Student: The target is peptide deformylase from Candidatus Vidania fulgoroideae: MLLFFYLSSMKIFFPDKLLFKKSKKVKNYKKINNILRIMKKEIKNYKEYVAISSVQIGYLKRIFIVKNILNKKYYTFINPKILWKSKIKKYSYEGCISIPNFYNKILRNREILLETYCEKKIYHKFFFKNFFSFCVQHEIDHLNGKLINMV

The starting minibinder is: MNLKEVLKVLSEDEEIVKEAKEFGQDPPIFALSKLVEKLGKKSEEAKKAFDKIFDAVLKKKDEKDSDEITKEELIEIAKKVIEESQ

Here is the predicted structure of the unmutated complex.
């Protein structure tokens, strides 16, 4: 029974080699809706995790989403690029869907400036502080083939 | 362009302030991001001005001991960038 449920999941777990590969930029925004649907499905019921990268469900595309628990909205980040990082850093206590029961204390930039596109191919710039800064850095590490157990 | 008044209004808009707080953003900076979404797509000149405003915000953050940019500081930055672009 439990093994059968695992076979129906799209999630990729450490040490699957896909997790260490660099994801490619999205060029065709009309073909990612299925990827986004699967990502939302896989993160929907996790209380501890607010974000997922597409590589964690087997798609090597530069996409991650963030779930806002308070307003129930999903924010989509496509082809994200960190433009600036604060010199001030803080410790972040992080888990990873792809490494069950593993947590690590990681030094992250307290603030970042991110440029990105949403699923409608609309350009955005965001300053993220504290928790969301750490979250975004975590997800971009996934897009670059880096996991929290390699820090 | 009357960017000063638009930023002030958007920074005080209840839905923008609520969304900014839920997303971990400062309301004045989040209002600027909303302007990039609405105006930068339509005009290359506007996009260049917004890029310069963001660059000036970064310089200000590097000069301060604080990560926060006040509404007044953002408005002054935007005013200078627009004046220098004319």
């Amino acid at each position: 029974m439990l093994l059968f449920f695992y076979l129906s999941s799209m999630k990729i777990f450490f040490p699957d080699k896909l997790l260490f590969k660099k994801s490619k930029k999205v060029k065709n925004y009309k073909k990612i809706n299925n990827i986004l649907r699967i990502m939302k499905k896989e993160i929907k019921n996790y209380k501890e995790y607010v974000a997922i990268s597409s590589v964690q469900i087997g798609y090597l595309k530069r996409i991650f989403i963030v779930k806002n628990i308070l307003n129930k909205k999903y924010y989509t980040f496509i082809n994200p690029k960190i433009l600036w990082k604060s010199k001030i850093k803080k410790y972040s206590y992080e888990g990873c869907i792809s490494i069950p029961n593993f947590y690590n204390k990681i030094l992250r930039n307290r603030e970042i400036l991110l440029e990105t596109y949403c699923e409608k191919k609309i350009y955005h710039k965001f300053f993220f502080k504290n928790f969301f800064s750490f979250c975004v850095q975590h997800e971009i590490d996934h897009l670059n083939g880096k996991l929290i157990n390699m820090v | 362009m009357n960017l000063k008044e638009v930023l002030k209004v958007l920074s005080e808009d209840e839905e923008i302030v609520k969304e900014a707080k839920e997303f971990g953003q400062d309301p004045p900076i989040f209002a600027l991001s909303k302007l990039v979404e609405k105006l930068g797509k339509k005009s290359e000149e506007a996009k260049k001005a917004f890029d310069k405003i963001f660059d000036a915000v970064l310089k200000k953050k590097d000069e301060k001991d604080s990560d926060e940019i006040t509404k007044e500081e953002l408005i002054e930055i935007a005013k200078k960038v627009i004046e220098e672009s004319q």

Tutor: All structures and binding outcomes here are computed predictions, not laboratory measurements.

Student: What happens when the binder takes Glu22Ile and Leu58Asn?

Tutor: Glu22 hydrogen-bonds to the target's Asn71 and, through its backbone, to Asn68. Leu58 rests against the target's Trp84, Leu113 and Phe127. The pair is predicted to be damaging, and the mutant has no reliable docked position. A polar asparagine probably suits that greasy patch poorly, though either swap could be responsible. The starting design remains our template, the best so far.

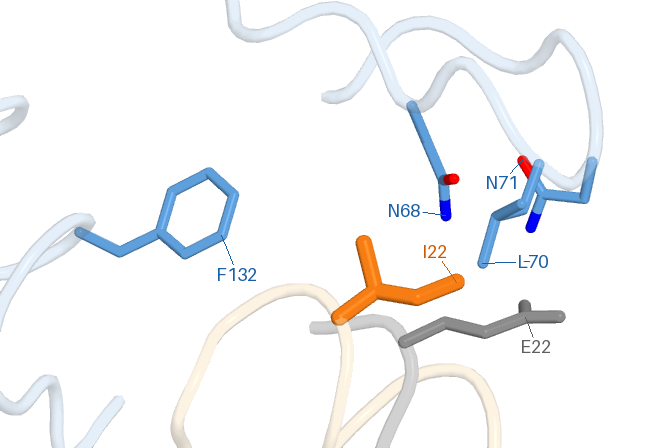
Glu22Ile near the target's Asn68, Leu70, Asn71 and Phe132, with the old side chain gray, the new one orange and target residues blue. In every panel, a dashed line is a polar contact in that particular model; the description keeps to bonds found in a majority of the models.

Student: How about Glu19Lys with Asp51Asn?

Tutor: Glu19 only grazes the target's Tyr75, while Asp51 forms a salt bridge with its Lys125. This mutant is expected to be a weaker binder, and its placement is uncertain. Neutralizing Asp51 removes a charge pairing, a plausible cost that cannot be separated from the charge reversal at 19.

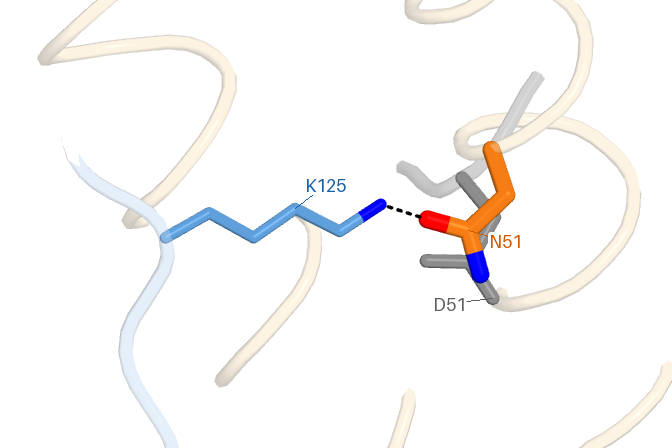
Asp51Asn beside the target's Lys125.

Student: And Leu58Phe with Glu68Phe?

Tutor: Leu58 sits in that hydrophobic patch, and the binder's Glu68 just brushes the target's Lys129. The mutant is inferior by the score, with no trustworthy pose. Phenylalanine may be too bulky at 58, but the swap at 68 could also be the cause.

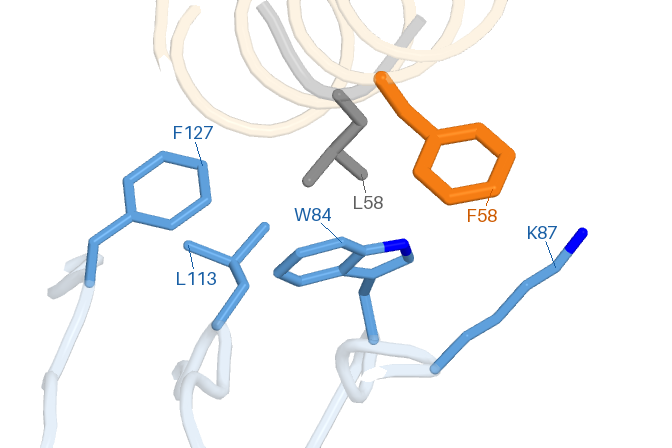
Leu58Phe, laid onto the template's pose, with the target's Trp84, Lys87, Leu113 and Phe127.

Student: What does Glu22Tyr do alone?

Tutor: It replaces the glutamate that bonds to the target's Asn68 and Asn71. The swap is predicted to be tolerated, with about the same standing, so the template stays. Tyrosine hydrogen-bonds to the backbone of the target's Lys67 and Ile69 and lies against Asn68, Ile69, Leu70 and Phe132. The new contacts seem to compensate for the old, suggesting that this position does not need a charge.

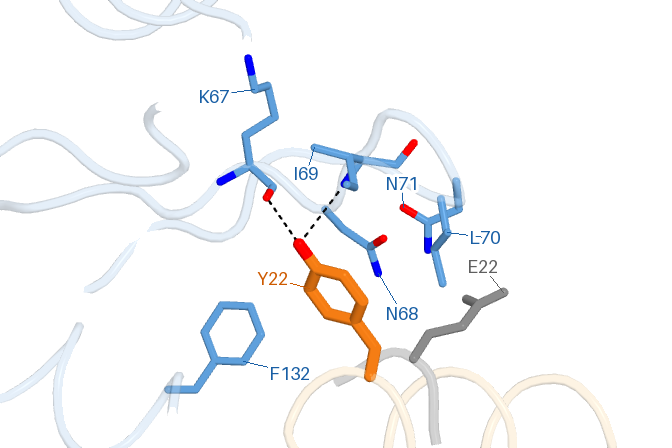
Glu22Tyr among the target's Lys67, Asn68, Ile69, Leu70, Asn71 and Phe132.

Student: What about Phe30Leu?

Tutor: Phe30 leans on the target's Phe126. The modelled interface deteriorates, leaving no dependable pose. Leucine is still hydrophobic, so the ring's size or shape may matter, either against the target or within the binder's own fold.

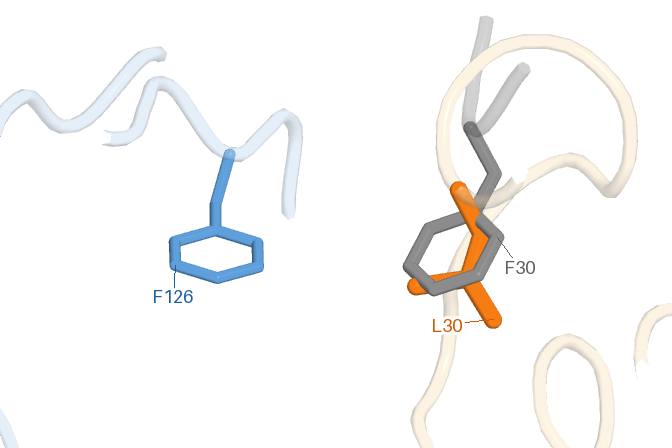
Phe30Leu next to the target's Phe126.

Student: Suppose we combine Phe23Val and Glu37Asn.

Tutor: Phe23 nestles among the target's aromatic Tyr75, Phe77, Phe126 and Phe128, and Glu37 lies against its Ile122 and His124. Weaker binding is expected, and the mutant cannot be placed with confidence. Valine may be too short to reach those rings, although its effect is not isolated.

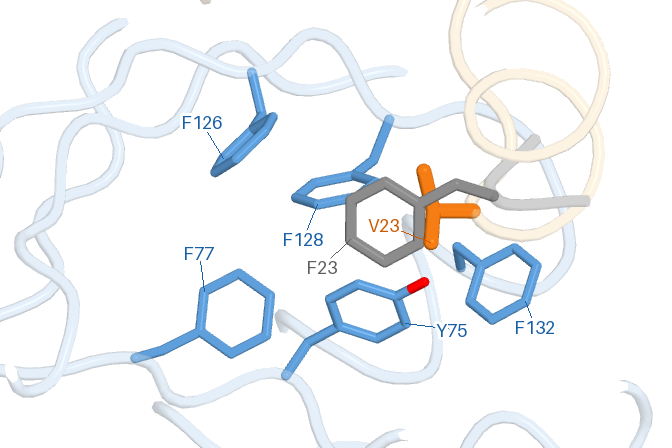
Phe23Val with the target's Tyr75, Phe77, Phe126, Phe128 and Phe132.

Student: And Phe30Pro with Ser33Thr?

Tutor: Both original residues touch the target's Phe126, and Ser33 also hydrogen-bonds to the backbone of its Lys125. These swaps are predicted to be damaging, with no clear binding arrangement. Proline removes the ring and may disrupt the helix, while threonine's extra methyl could crowd the hydrogen bond.

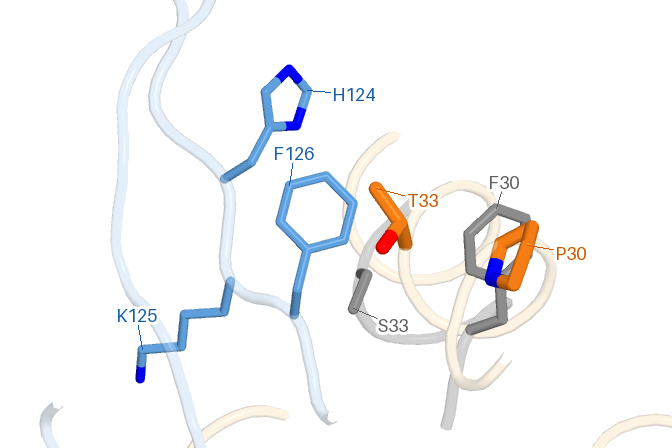
Phe30Pro and Ser33Thr beside the target's His124, Lys125 and Phe126.

Student: How does Phe23Val fare alongside Gln25Tyr?

Tutor: Phe23 occupies the aromatic cluster, and Gln25, in a binder loop, hydrogen-bonds to the backbone of the target's Phe127. By the score this mutant is inferior, again without a credible pose. Valine is a recurring suspect, but replacing glutamine's amide with a large ring could be costly too.

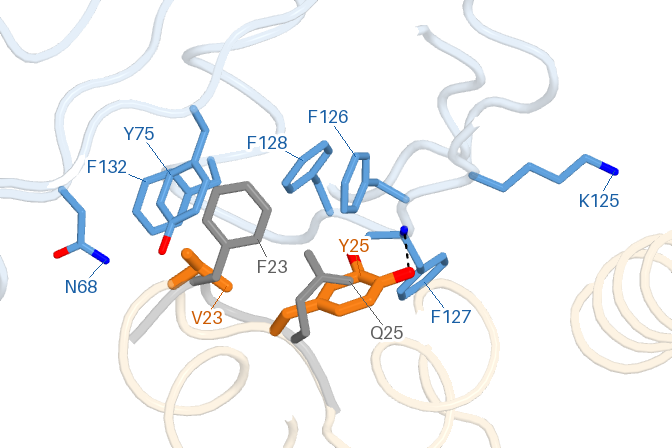
Phe23Val and Gln25Tyr with the target's Asn68, Tyr75, Lys125, Phe126, Phe127, Phe128 and Phe132.

Student: What about Phe23Met by itself?

Tutor: Here the ring touching the target's Tyr75, Phe77, Phe126 and Phe128 gives way to a flexible chain. That is predicted to be advantageous, and this mutant becomes the template. Met23 keeps Tyr75 and Phe126 as partners, and elsewhere the binder's Asp62 gains a hydrogen bond to the target's Trp84. Methionine may offer reach that valine lacks while settling more easily than phenylalanine, though its own contacts do not explain the gain.

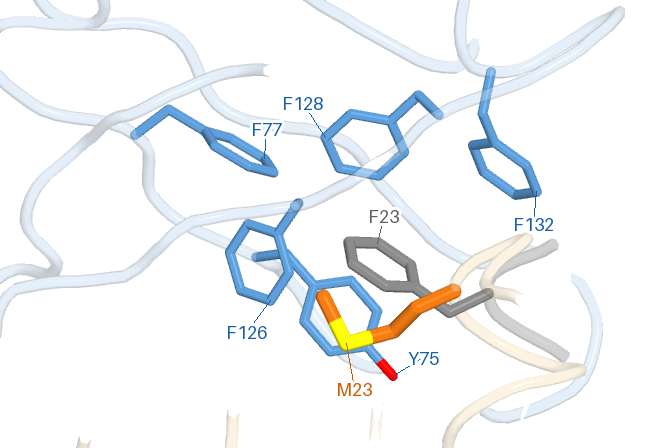
Phe23Met among the target's Tyr75, Phe77, Phe126, Phe128 and Phe132.

Student: What does Gln25Glu do to that template?

Tutor: Gln25 now lies against the target's Phe126 and Phe128 while bonding to the Phe127 backbone. The mutant is expected to be a much weaker binder, and no convincing pose emerges. Glutamate has nearly the same shape, so the likely trouble is losing the amide's hydrogen-bond donor and putting a charge beside hydrophobic rings.

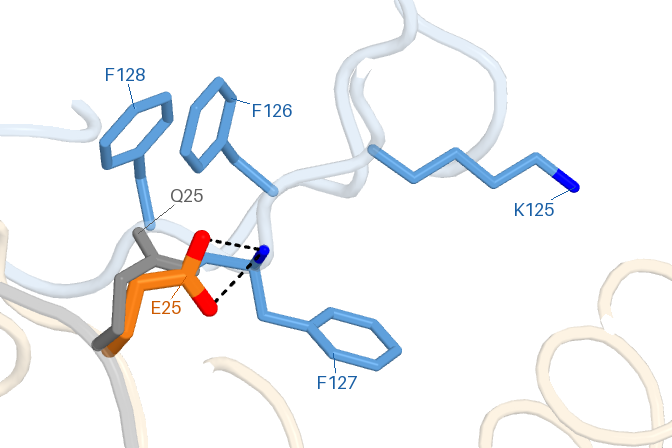
Gln25Glu near the target's Lys125, Phe126, Phe127 and Phe128.

Student: And Gly24Tyr?

Tutor: Gly24 makes only glancing contact with the target's Phe127, Phe128, Lys129 and Phe132. With tyrosine, the modelled interface deteriorates and the docking becomes unreliable. There may be no room for a ring, or the loop may need a backbone shape that glycine adopts most easily.

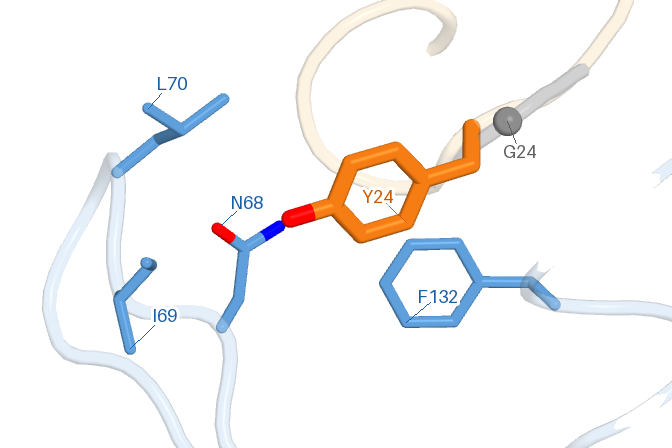
Gly24Tyr with the target's Asn68, Ile69, Leu70 and Phe132.

Student: What happens with Glu37Thr and Lys61Arg?

Tutor: Glu37 touches the target's His124. Lys61 lies along its Trp84, Glu111 and Phe127, forming a salt bridge with Glu111. The mutant is superior by the score, so both swaps enter the template. Thr37 hydrogen-bonds to His124 and to the target's Tyr123 backbone. Arg61 keeps the salt bridge, despite approaching the target's positive Arg110. Threonine's new bonds may help, but nearby packing shifts too, and neither swap can be credited alone.

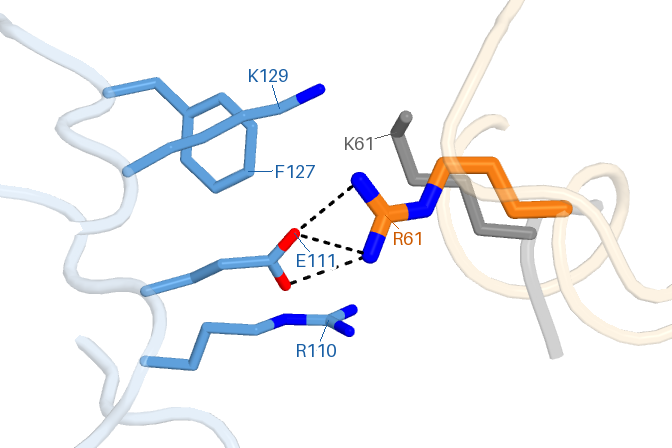
Lys61Arg, with the old binder laid onto the new pose, near the target's Arg110, Glu111, Phe127 and Lys129.

Student: How about Met23Asp?

Tutor: Met23 rests on the target's Tyr75 and Phe126. The swap is predicted to be severely damaging, leaving the binder without a well-defined position. A short, charged side chain probably loses the hydrophobic packing and is costly to strip of water among those rings.

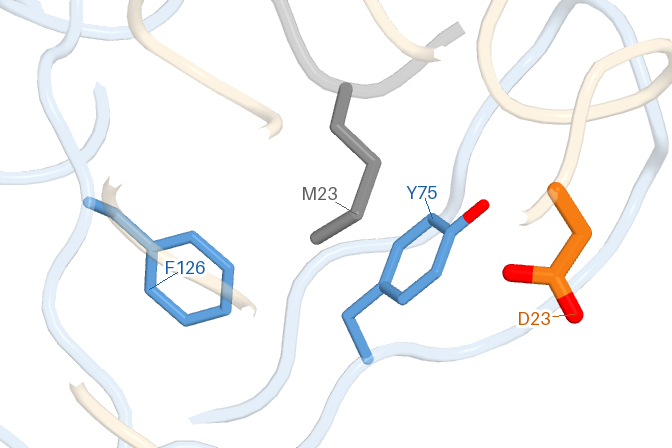
Met23Asp, laid onto the template's pose, with the target's Tyr75 and Phe126.

Student: And Asp65Pro?

Tutor: Asp65 sits in a binder loop with no consistent target contact. The modelled interface improves, and the template takes the proline. Pro65 touches the target's Ile88. The binder's Leu58 also picks up contact with the target's Leu113 and Phe127, while Phe50 loses its hold on Leu113 and Lys125. Proline may help by stiffening the loop as well as offering a nonpolar surface.

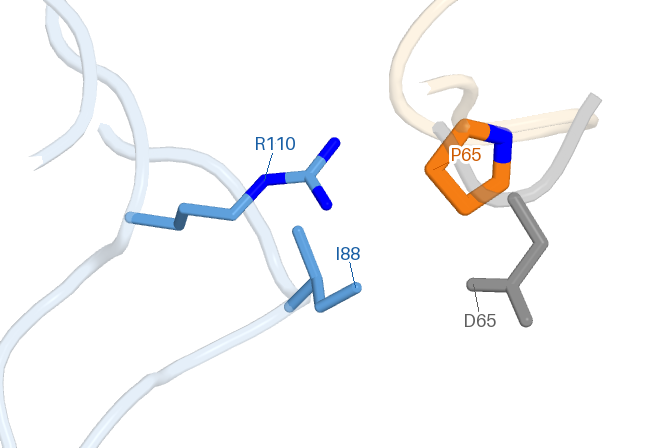
Asp65Pro, with the old binder laid onto the new pose, near the target's Ile88 and Arg110.

Student: What about Gln25His?

Tutor: In this template Gln25 lies against the target's Phe127 and Phe128. The mutant is far inferior by the score, and its pose is unresolved. Histidine can donate a hydrogen bond, so that ability alone seems insufficient. With tyrosine and glutamate also in mind, I infer that the site favors a slender, flexible, neutral side chain.

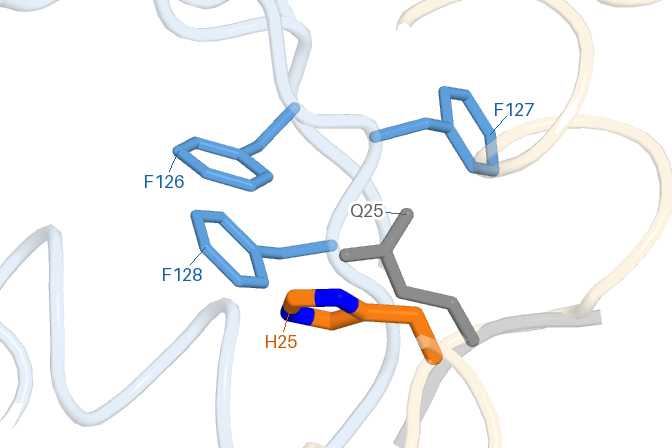
Gln25His beside the target's Phe126, Phe127 and Phe128.

Student: And Val36Phe with Asp62Glu?

Tutor: Val36 touches the target's Tyr123. Asp62 contacts its Trp84 and Lys87, hydrogen-bonding to Trp84 and the Lys87 backbone. This mutant is expected to be a stronger binder, and both swaps are kept. Phe36 spans Tyr123 and the target's Lys125, while Glu62 retains Trp84 but lets go of Lys87. Elsewhere, the binder's Glu19 gains a hydrogen bond to the target's Tyr75, Met23 trades Phe126 for Phe132, Phe30 leaves Phe126, and Thr37 loses its bond to Tyr123. The larger ring at 36 may cover more surface, but the benefit belongs to the pair.

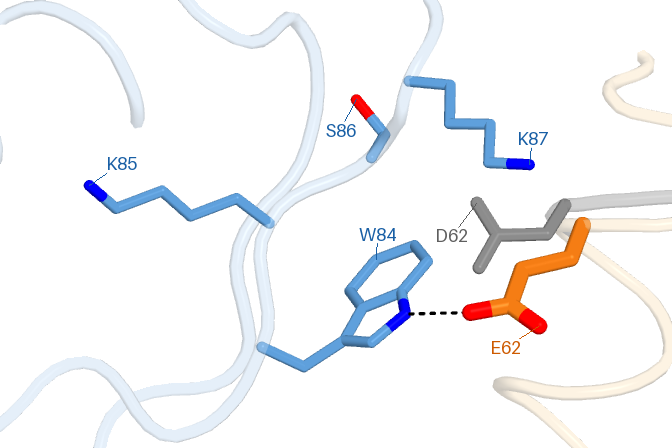
Asp62Glu near the target's Trp84, Lys85, Ser86 and Lys87.

Student: Which design is best overall?

Tutor: That one, carrying Phe23Met, Val36Phe, Glu37Thr, Lys61Arg, Asp62Glu and Asp65Pro. It is far superior to the start by the score, and its interface is predicted with confidence.

Its sequence is: MNLKEVLKVLSEDEEIVKEAKEMGQDPPIFALSKLFTKLGKKSEEAKKAFDKIFDAVLKKREEKPSDEITKEELIEIAKKVIEESQ

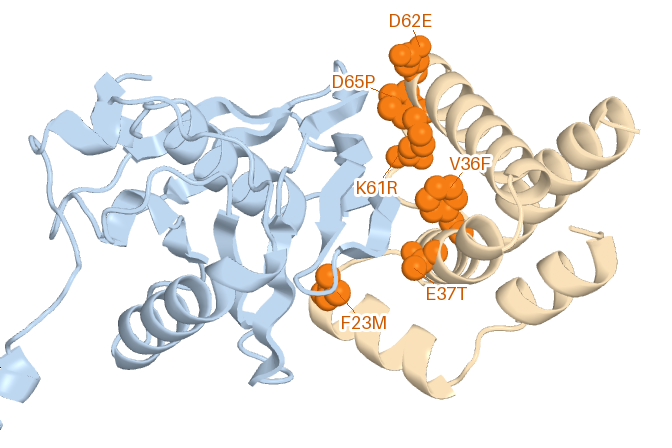
The whole final complex, with the target pale blue, the binder pale orange and side chains that differ from the start as orange spheres.

Student: So what does this target want from a binder?

Tutor: The predictions favor hydrophobic cover along the target's strand from Tyr123 to Lys129 and the surfaces flanking it. On one side, the binder's position 23 suits a long, nonpolar methionine against the target's Tyr75, Phe128 and Phe132. On the other, the binder's Phe54 and Leu58 together cover the target's Trp84, Leu113 and Phe127. Along the strand, the binder's Ile29 and Phe36 add packing, while Gln25 and Ser33 hydrogen-bond to the target's backbone and Thr37 to its His124.

Around this core, the best model has salt bridges from the binder's Asp26, Asp51, Arg61 and Asp67 to the target's Lys129, Lys125, Glu111 and Arg110, respectively, though none is tested alone. In the binder, proline is favored at 65, and 22 accepts glutamate or tyrosine.

The predictions argue against aspartate at 23, glutamate or histidine at 25, tyrosine at 24, and leucine at 30, even though Phe30 ends up without a steady target contact. Valine at 23 and replacements for Leu58 also look risky, but that evidence comes only from paired swaps.